# Mutating a minibinder against phycocyanobilin:ferredoxin oxidoreductase

The target is phycocyanobilin:ferredoxin oxidoreductase from *Prochlorococcus marinus*.

Target sequence: MFAKSFPLNPFLESVADRIRERVKGLTGVESLELAPDLKNIYGKTDGEDFFIFNELHQSRGFRKLHIETAVFEPSLEILHVVFFPDPAFDLPIFGVDLIAVPQGISAAIVDLSPVRDKLPRTIENQLAQIEIPSFEKVRKLPDWGDIFSSHVQFITPIGAEENGFFLDLVDKFLTILIDYSESIEPDLDDSPFTIERIEGQMYYCLQQKQNDKTRNVLAKAFSPNWANQYIEMVLFDMPVHTKNLDN

Starting binder: SSFFAELFAEGYGFPFAPVLLILVAKFFNDSGNPEMDEEDKKLIREMFQAETFDEALDVFEKLVDYRKQ

Folding the sequences together gives this model.
């Protein structure tokens, strides 16, 4: 099926591999099953090939760990990473996006995004202690960017040195998240806090409520089977209780 | 050729821009006519500039309707 492979930009690969290493070390980590046509999505658009590779895992504290790499020939490569917490845990959403165009890395973003109004105090305090590098090109968030924490880093890195600084930030954010996840215990599934976090994740995942609109639009555009699988596995499912991975 | 790269160079918003790209790319691939005309590109730009995912889906539906005429 991969009759042709393009190497991912080396920096994107470095970040992806670092994140994959941290995922492998998570307590109770296991791969979530993906249909073959969701794991590998390929085709043509506007006369050019595209290849998309999806990985899904879960672990203690994290109901869905999504790593996606995409190549749109000849000029666009994307790393997209989102970790969705088990809503029983007081944990934020971890997000990384890296976008490579012919000129270099056009955008890099990392955040620990709150699912409620504020980050857990421990996470907030540890993020505040990070020495932020002086990136030359800091990007401006759009007006709706208030889903991000006040610690979000959205930049255009210039050269290998700034690429390295950004990778170090990803590593620090991820270390803060993982260490905190190991230090806390879950709330009960029916706790008001768990329910509130479910609602917060639904807002973040752009699924504002259960309705037929998304399904109807996608069913018009795609085969019903592919559309339903993509919604359930990749976009956002109901963040109800997860597997019991506590030990 | 570089249409998607231009869209992303302008810093369209996390977190739904990658999802929108996959939907568009898959849609054109599945349609049997993967070439984009100027109306296609106009609608895709509008889609990526939407303020909410629901608004982006409304524009995506217009794109689907346009392509199925």
């Amino acid at each position: 099926m991969f009759a042709k492979s393009f190497p991912l930009n080396p920096f994107l690969e470095s970040v992806a591999d670092r994140i994959r290493e941290r995922v492998k070390g998570l307590t109770g980590v296991e791969s979530l099953e993906l249909a073959p046509d969701l794991k590998n999505i390929y085709g043509k658009t506007d006369g050019e090939d595209f290849f998309i590779f999806n990985e899904l895992h879960q672990s203690r504290g994290f109901r869905k760990l999504h790593i996606e790499t995409a190549v749109f020939e000849p000029s666009l490569e994307i790393l997209h990473v989102v970790f969705f917490p088990d809503p029983a845990f007081d944990l934020p959403i971890f997000g990384v996006d890296l976008i490579a165009v012919p000129q270099g890395i056009s955008a890099a973003i990392v955040d620990l995004s709150p699912v409620r109004d504020k980050l857990p105090r421990t996470i907030e305090n540890q993020l505040a202690q990070i020495e932020i590098p002086s990136f030359e090109k800091v990007r401006k968030l759009p007006d709706w960017g208030d889903i991000f924490s006040s610690h979000v880093q959205f930049i255009t890195p210039i050269g290998a040195e700034e690429n390295g600084f950004f990778l170090d930030l990803v590593d620090k954010f991820l270390t803060i998240l993982i260490d905190y996840s190991e230090s806390i215990e879950p709330d009960l599934d029916d706790s008001p806090f768990t329910i509130e976090r479910i609602e917060g994740q639904m807002y973040y995942c752009l699924q504002q409520k259960q309705n037929d609109k998304t399904r109807n639009v996608l069913a018009k555009a795609f085969s019903p089977n592919w559309a339903n699988q993509y919604i359930e596995m990749v976009l956002f499912d109901m963040p109800v209780h997860t597997k019991n991975l506590d030990n | 050729s570089s249409f998607f790269a231009e869209l992303f160079a302008e810093g369209y918003g996390f977190p739904f821009a990658p999802v929108l790209l996959i939907l568009v790319a898959k849609f054109f691939n599945d349609s049997g006519n993967p070439e984009m005309d100027e109306e296609d590109k106009k609608l895709i730009r509008e889609m990526f500039q939407a303020e909410t995912f629901d608004e982006a889906l409304d524009v995506f539906e217009k794109l689907v309707d346009y392509r199925k005429q």

Every structure, and every verdict on whether a mutation raises, lowers or preserves binding, is computed rather than measured.

## Lys26Trp

With tryptophan in place of binder Lys26, predicted affinity is retained from the starting design, our first baseline. The ring keeps lysine's contacts with target Phe222 and Trp226 and adds Asp37, Leu38 and Ile41. This wider packing brings no net benefit, so lysine stays.

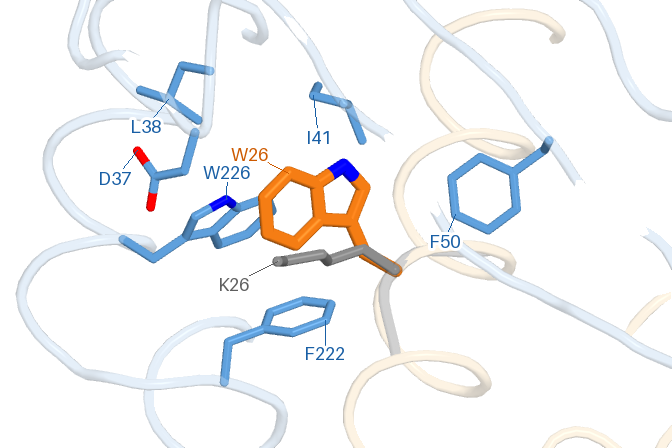
Lys26Trp, with the old side chain gray, the new one orange, and target residues including Ile41, Phe222 and Trp226 blue. Each close-up shows one of several predicted models, with close polar atoms joined by dashes; some don't hold up in repeat predictions, and the text doesn't count them.

## Glu61Trp

With tryptophan in place of Glu61, binding is predicted to be reduced. Both side chains lie against target Val217 and Lys220, but only glutamate forms a salt bridge with that lysine, which probably explains the loss.

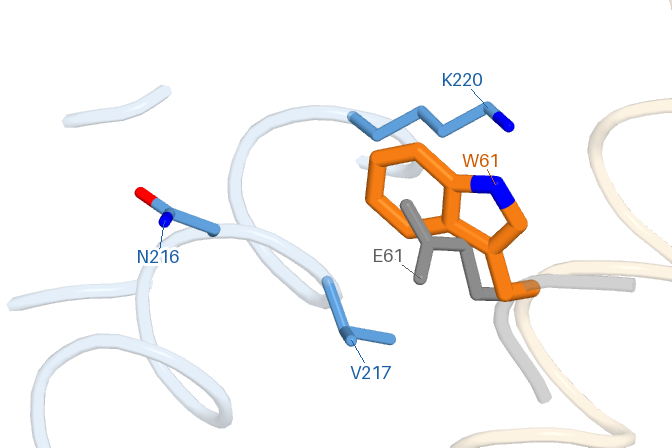
Glu61Trp beside target Val217 and Lys220.

## Glu35Lys and Val64Ile

Grafting in lysine in place of Glu35 and isoleucine in place of Val64 leaves the modelled grip unchanged. Lysine removes a like-charge pairing with target Asp46, while isoleucine keeps valine's partners, target Lys220 and Ala221. The baseline stands.

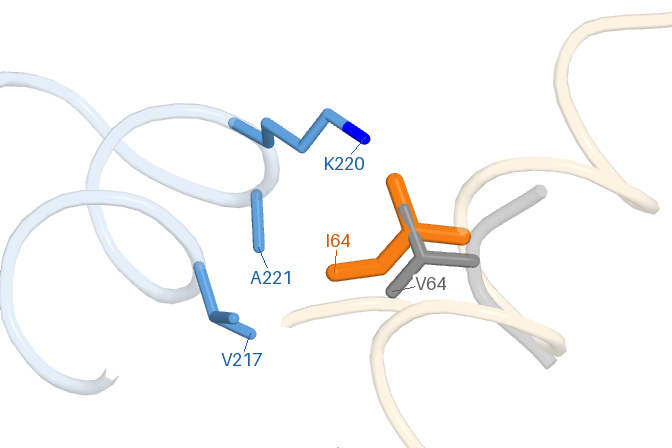
Val64Ile beside target Lys220 and Ala221.

## Lys26Ile and Met36His

Predicted affinity for the mutant with isoleucine in place of Lys26 and histidine in place of Met36 goes down. Isoleucine trades target Trp226 for Ala227 and Tyr230, and histidine adds a hydrogen bond to target Thr45. Either mutation could be responsible.

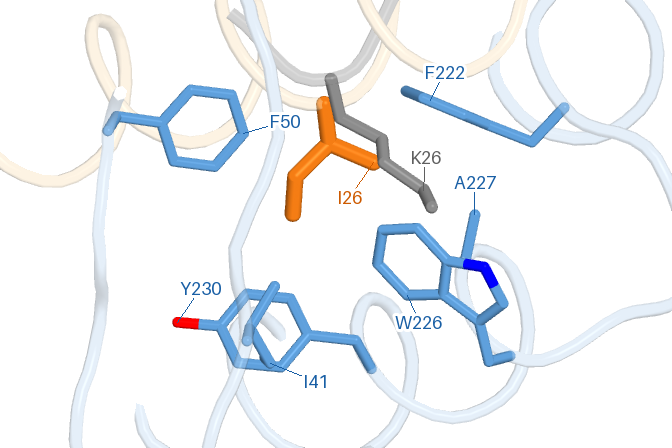
Lys26Ile among target Phe222, Trp226, Ala227 and Tyr230.

## Glu10Asp and Met36Arg

Swapped into the baseline, aspartate in place of Glu10 and arginine in place of Met36 probably impair computed binding. Position 10 only grazes target Arg139 either way. Arginine gains a salt bridge to target Asp46 and a hydrogen bond to Thr45, but loses the backbone hydrogen bond to Asp46, which may matter more.

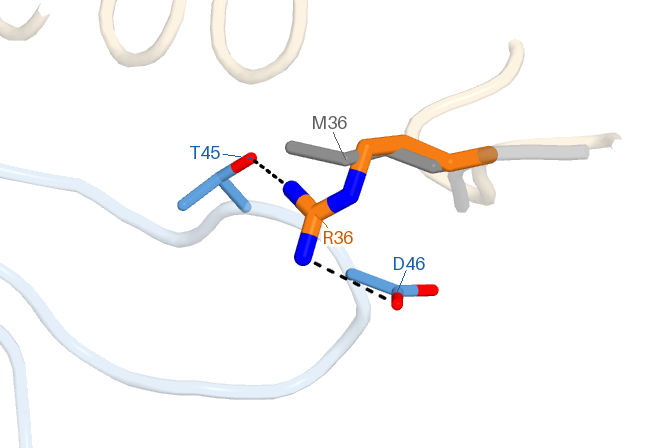
Met36Arg beside target Thr45 and Asp46.

## Phe27Leu and Pro34Ser

For leucine in place of Phe27 and serine in place of Pro34, predicted affinity is diminished. Serine adds contacts along target Lys44 to Gly47, while leucine keeps target Phe222 but loses Ala221. The missing aromatic ring is a plausible cause, though it is not tested alone.

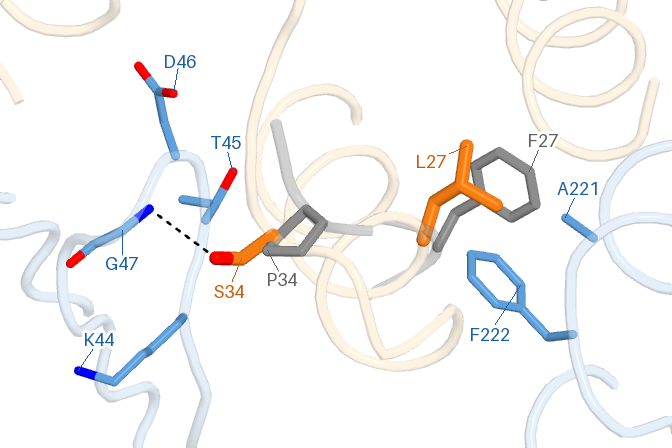
Pro34Ser and Phe27Leu with target Lys44 to Gly47, Ala221 and Phe222.

## Glu35Lys and Met36Phe

With lysine in place of Glu35 and phenylalanine in place of Met36, binding is expected to be enhanced. The like charge near target Asp46 disappears, and phenylalanine preserves methionine's packing and backbone hydrogen bond there. Lys35 brought no gain alongside Ile64, which hints at a role for Phe36 or the combination. Both mutations enter the baseline.

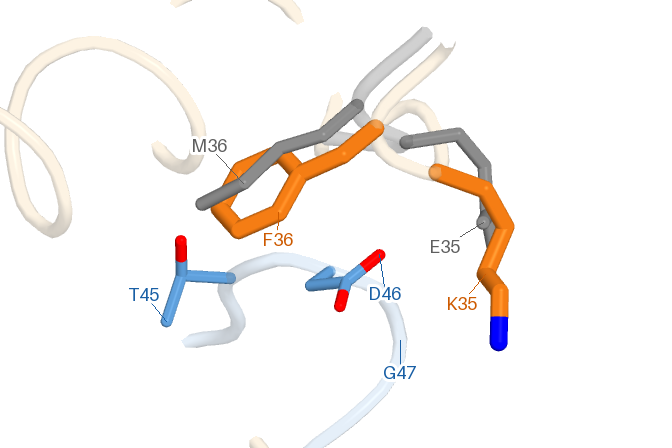
Met36Phe and Glu35Lys beside target Thr45, Asp46 and Gly47.

## Gly11Asn and Lys68Arg

Introducing asparagine in place of Gly11 and arginine in place of Lys68 leaves the predicted grip much as it was. Asparagine settles against target Ala107 and Arg139, and arginine repeats lysine's hydrogen bond to the backbone of target Lys220. The pair is set aside.

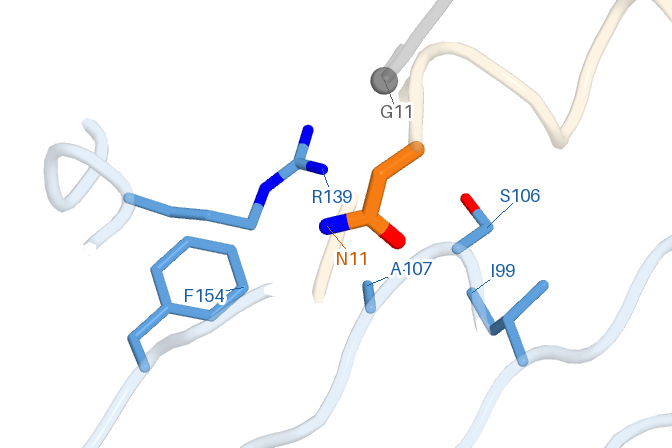
Gly11Asn near target Ala107 and Arg139.

## Phe8Met

Predicted affinity for the mutant with methionine in place of Phe8 goes up. Methionine still rests on target Leu76 and Ile99, and its backbone gains a hydrogen bond to target Ser106. A flexible side chain may let the first helix seat more comfortably than a rigid ring does. Met8 is carried forward.

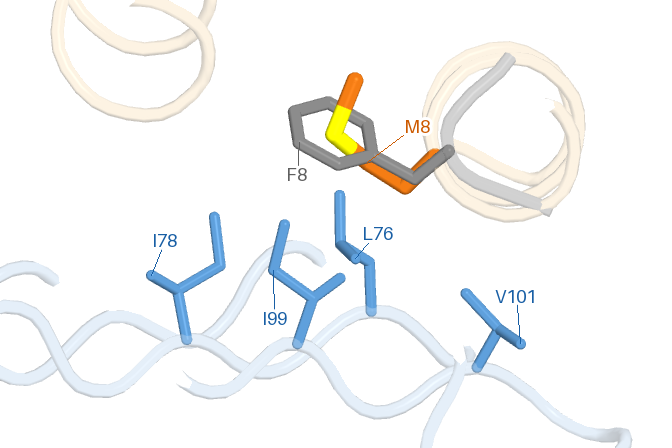
Phe8Met among target Leu76, Ile78, Ile99 and Val101.

## Ala5Ser

Swapped into the baseline, serine in place of Ala5 does not alter computed binding. Alanine hardly reaches the target, whereas serine hydrogen-bonds to target Ser75. That bond may merely repay the cost of taking the hydroxyl out of water, and alanine stays.

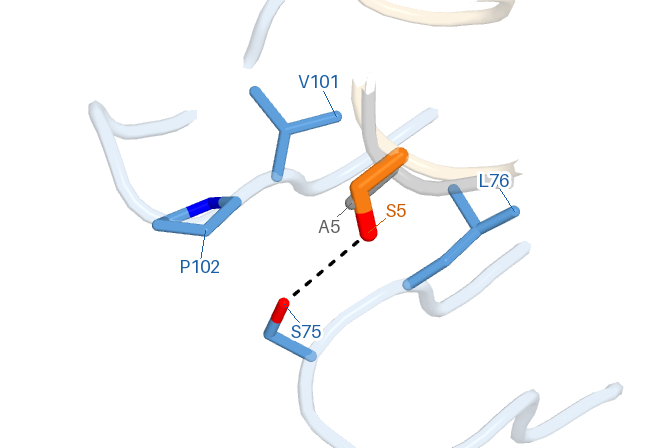
Ala5Ser near target Ser75 and Leu76.

## Gly11Asn and Val64Ile

For asparagine in place of Gly11 and isoleucine in place of Val64, predicted affinity is slightly diminished. Asparagine finds no lasting partner this time, and isoleucine keeps valine's contacts. Elsewhere, binder Phe14 loses target Ile99 and Phe154, so the loop may have shifted.

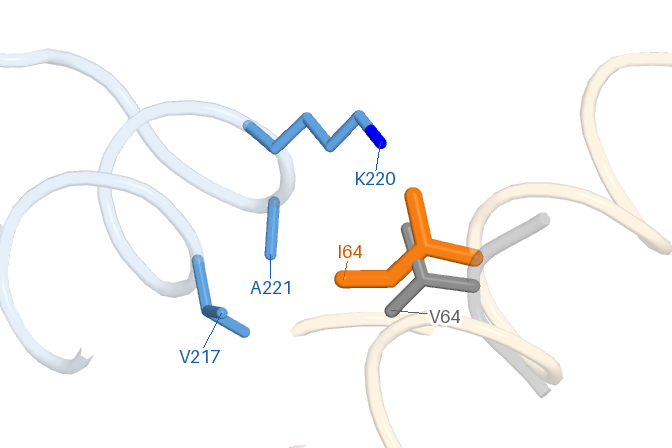
Val64Ile with target Val217, Lys220 and Ala221.

## Val64Thr

With threonine in place of Val64, binding is expected to be reduced. Similar in size but polar, threonine loses target Lys220 and only brushes Ala221. This position on the last helix appears to need nonpolar packing.

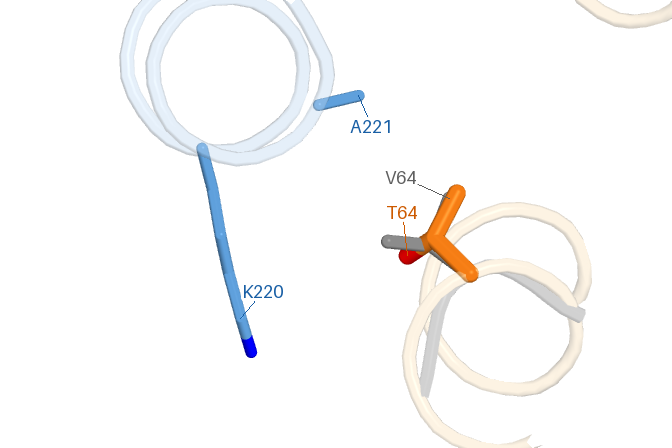
Val64Thr beside target Lys220 and Ala221.

## Val64Ile and Lys68Arg

Grafting in isoleucine in place of Val64 and arginine in place of Lys68 slightly improves the modelled grip. Isoleucine maintains packing against target Lys220 and Ala221, and arginine hydrogen-bonds to the backbone of both, where lysine reached only Lys220. Earlier pairings of each brought no gain, so these helical neighbors may cooperate. Both join the baseline.

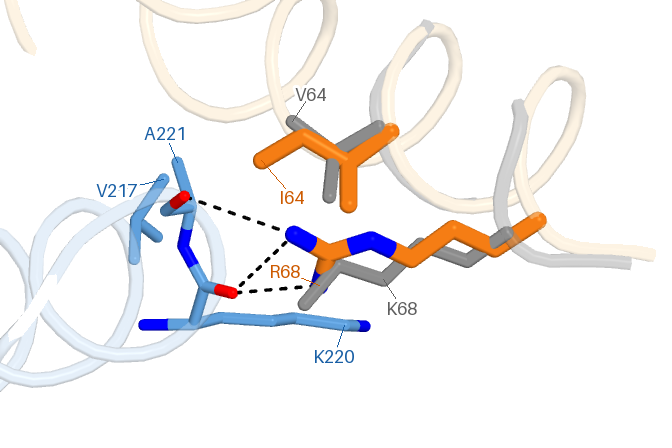
Val64Ile and Lys68Arg beside target Lys220 and Ala221.

## Phe14Leu

Predicted affinity with leucine in place of Phe14 stays about the same. Leucine keeps target Asp97 and Trp144 and exchanges Ile109 for Ile99 and Phe154. This loop position seems not to require a ring, though the baseline keeps phenylalanine.

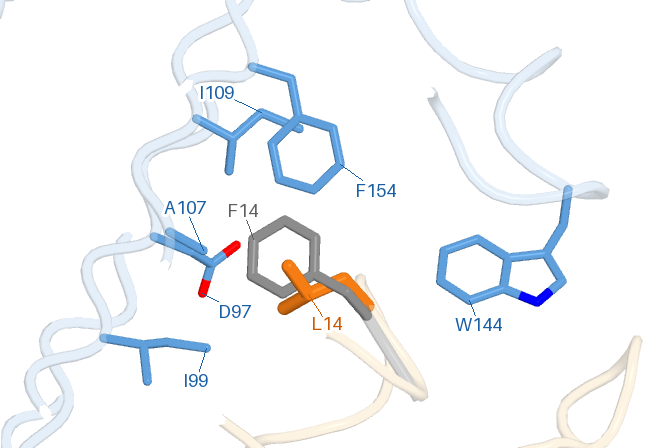
Phe14Leu among target Asp97, Ile99, Ile109, Trp144 and Phe154.

## Ser1Lys and Val19Trp

Swapped into the baseline, lysine in place of Ser1 and tryptophan in place of Val19 severely impair predicted binding. Position 1 loses its hydrogen bonds to target Asp46 and Glu73, while position 19 leaves target Val234 for His80 and Leu235. A loosened terminus, crowding by the large ring, or both could be to blame.

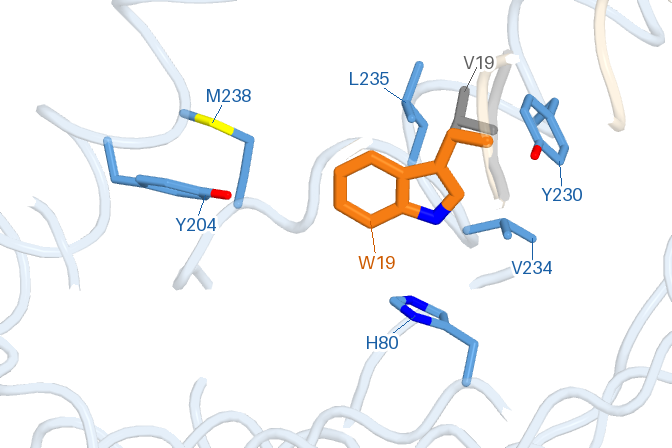
Val19Trp among target His80, Val234 and Leu235.

## Ile22Asn

For asparagine in place of Ile22, computed affinity is retained. The amide still meets target Ile52, and a new hydrogen bond to target Glu68 may offset lost packing against Tyr230. Isoleucine remains in the baseline.

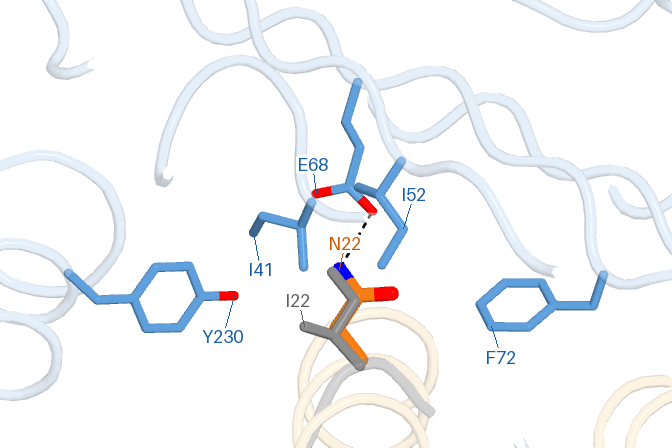
Ile22Asn among target Ile52, Glu68 and Tyr230.

## Leu57Tyr

With tyrosine in place of Leu57, binding is predicted to be reduced. Leucine touches target Thr214, and tyrosine adds Gln210, Val217 and Leu218. Those gains do not explain the decline, although the bulkier ring might disturb the last helix.

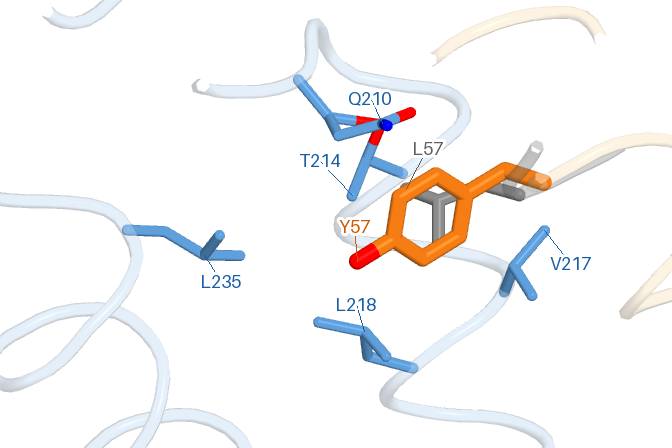
Leu57Tyr beside target Gln210, Thr214, Val217 and Leu218.

## The final design and what the target wants

The best design carries Met8, Lys35, Phe36, Ile64 and Arg68, and is predicted to bind far better than the start, with a confidently modelled interface.

Final binder: SSFFAELMAEGYGFPFAPVLLILVAKFFNDSGNPKFDEEDKKLIREMFQAETFDEALDVFEKLIDYRRQ

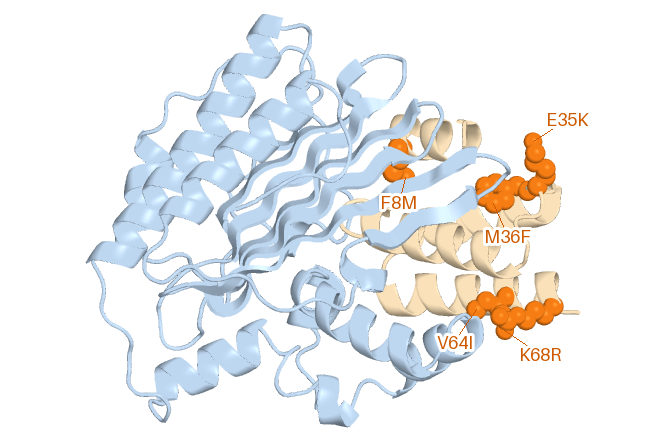
The final complex, with the target pale blue, the binder pale orange and the mutated side chains as orange spheres.

The predictions favor a largely hydrophobic second helix, with binder Pro18, Val19, Leu21, Leu23, Ala25 and Phe27 meeting target residues such as Phe72, Ile78, Phe222 and Tyr230. They prefer methionine to phenylalanine at position 8, and Lys35 paired with Phe36 beside target Asp46, with the backbone hydrogen bond intact.

On the last helix, the favored design sets acidic Asp58, Glu61 and Asp65 against target Lys213 and Lys220, keeps position 64 nonpolar, and donates hydrogen bonds from Arg68. Tryptophan at 26, leucine at 14 and asparagine at 22 are tolerated.

The predictions argue against tryptophan at 61, tyrosine at 57, threonine at 64, and especially Lys1 combined with Trp19. Additional contacts alone are a poor guide to predicted affinity for this target.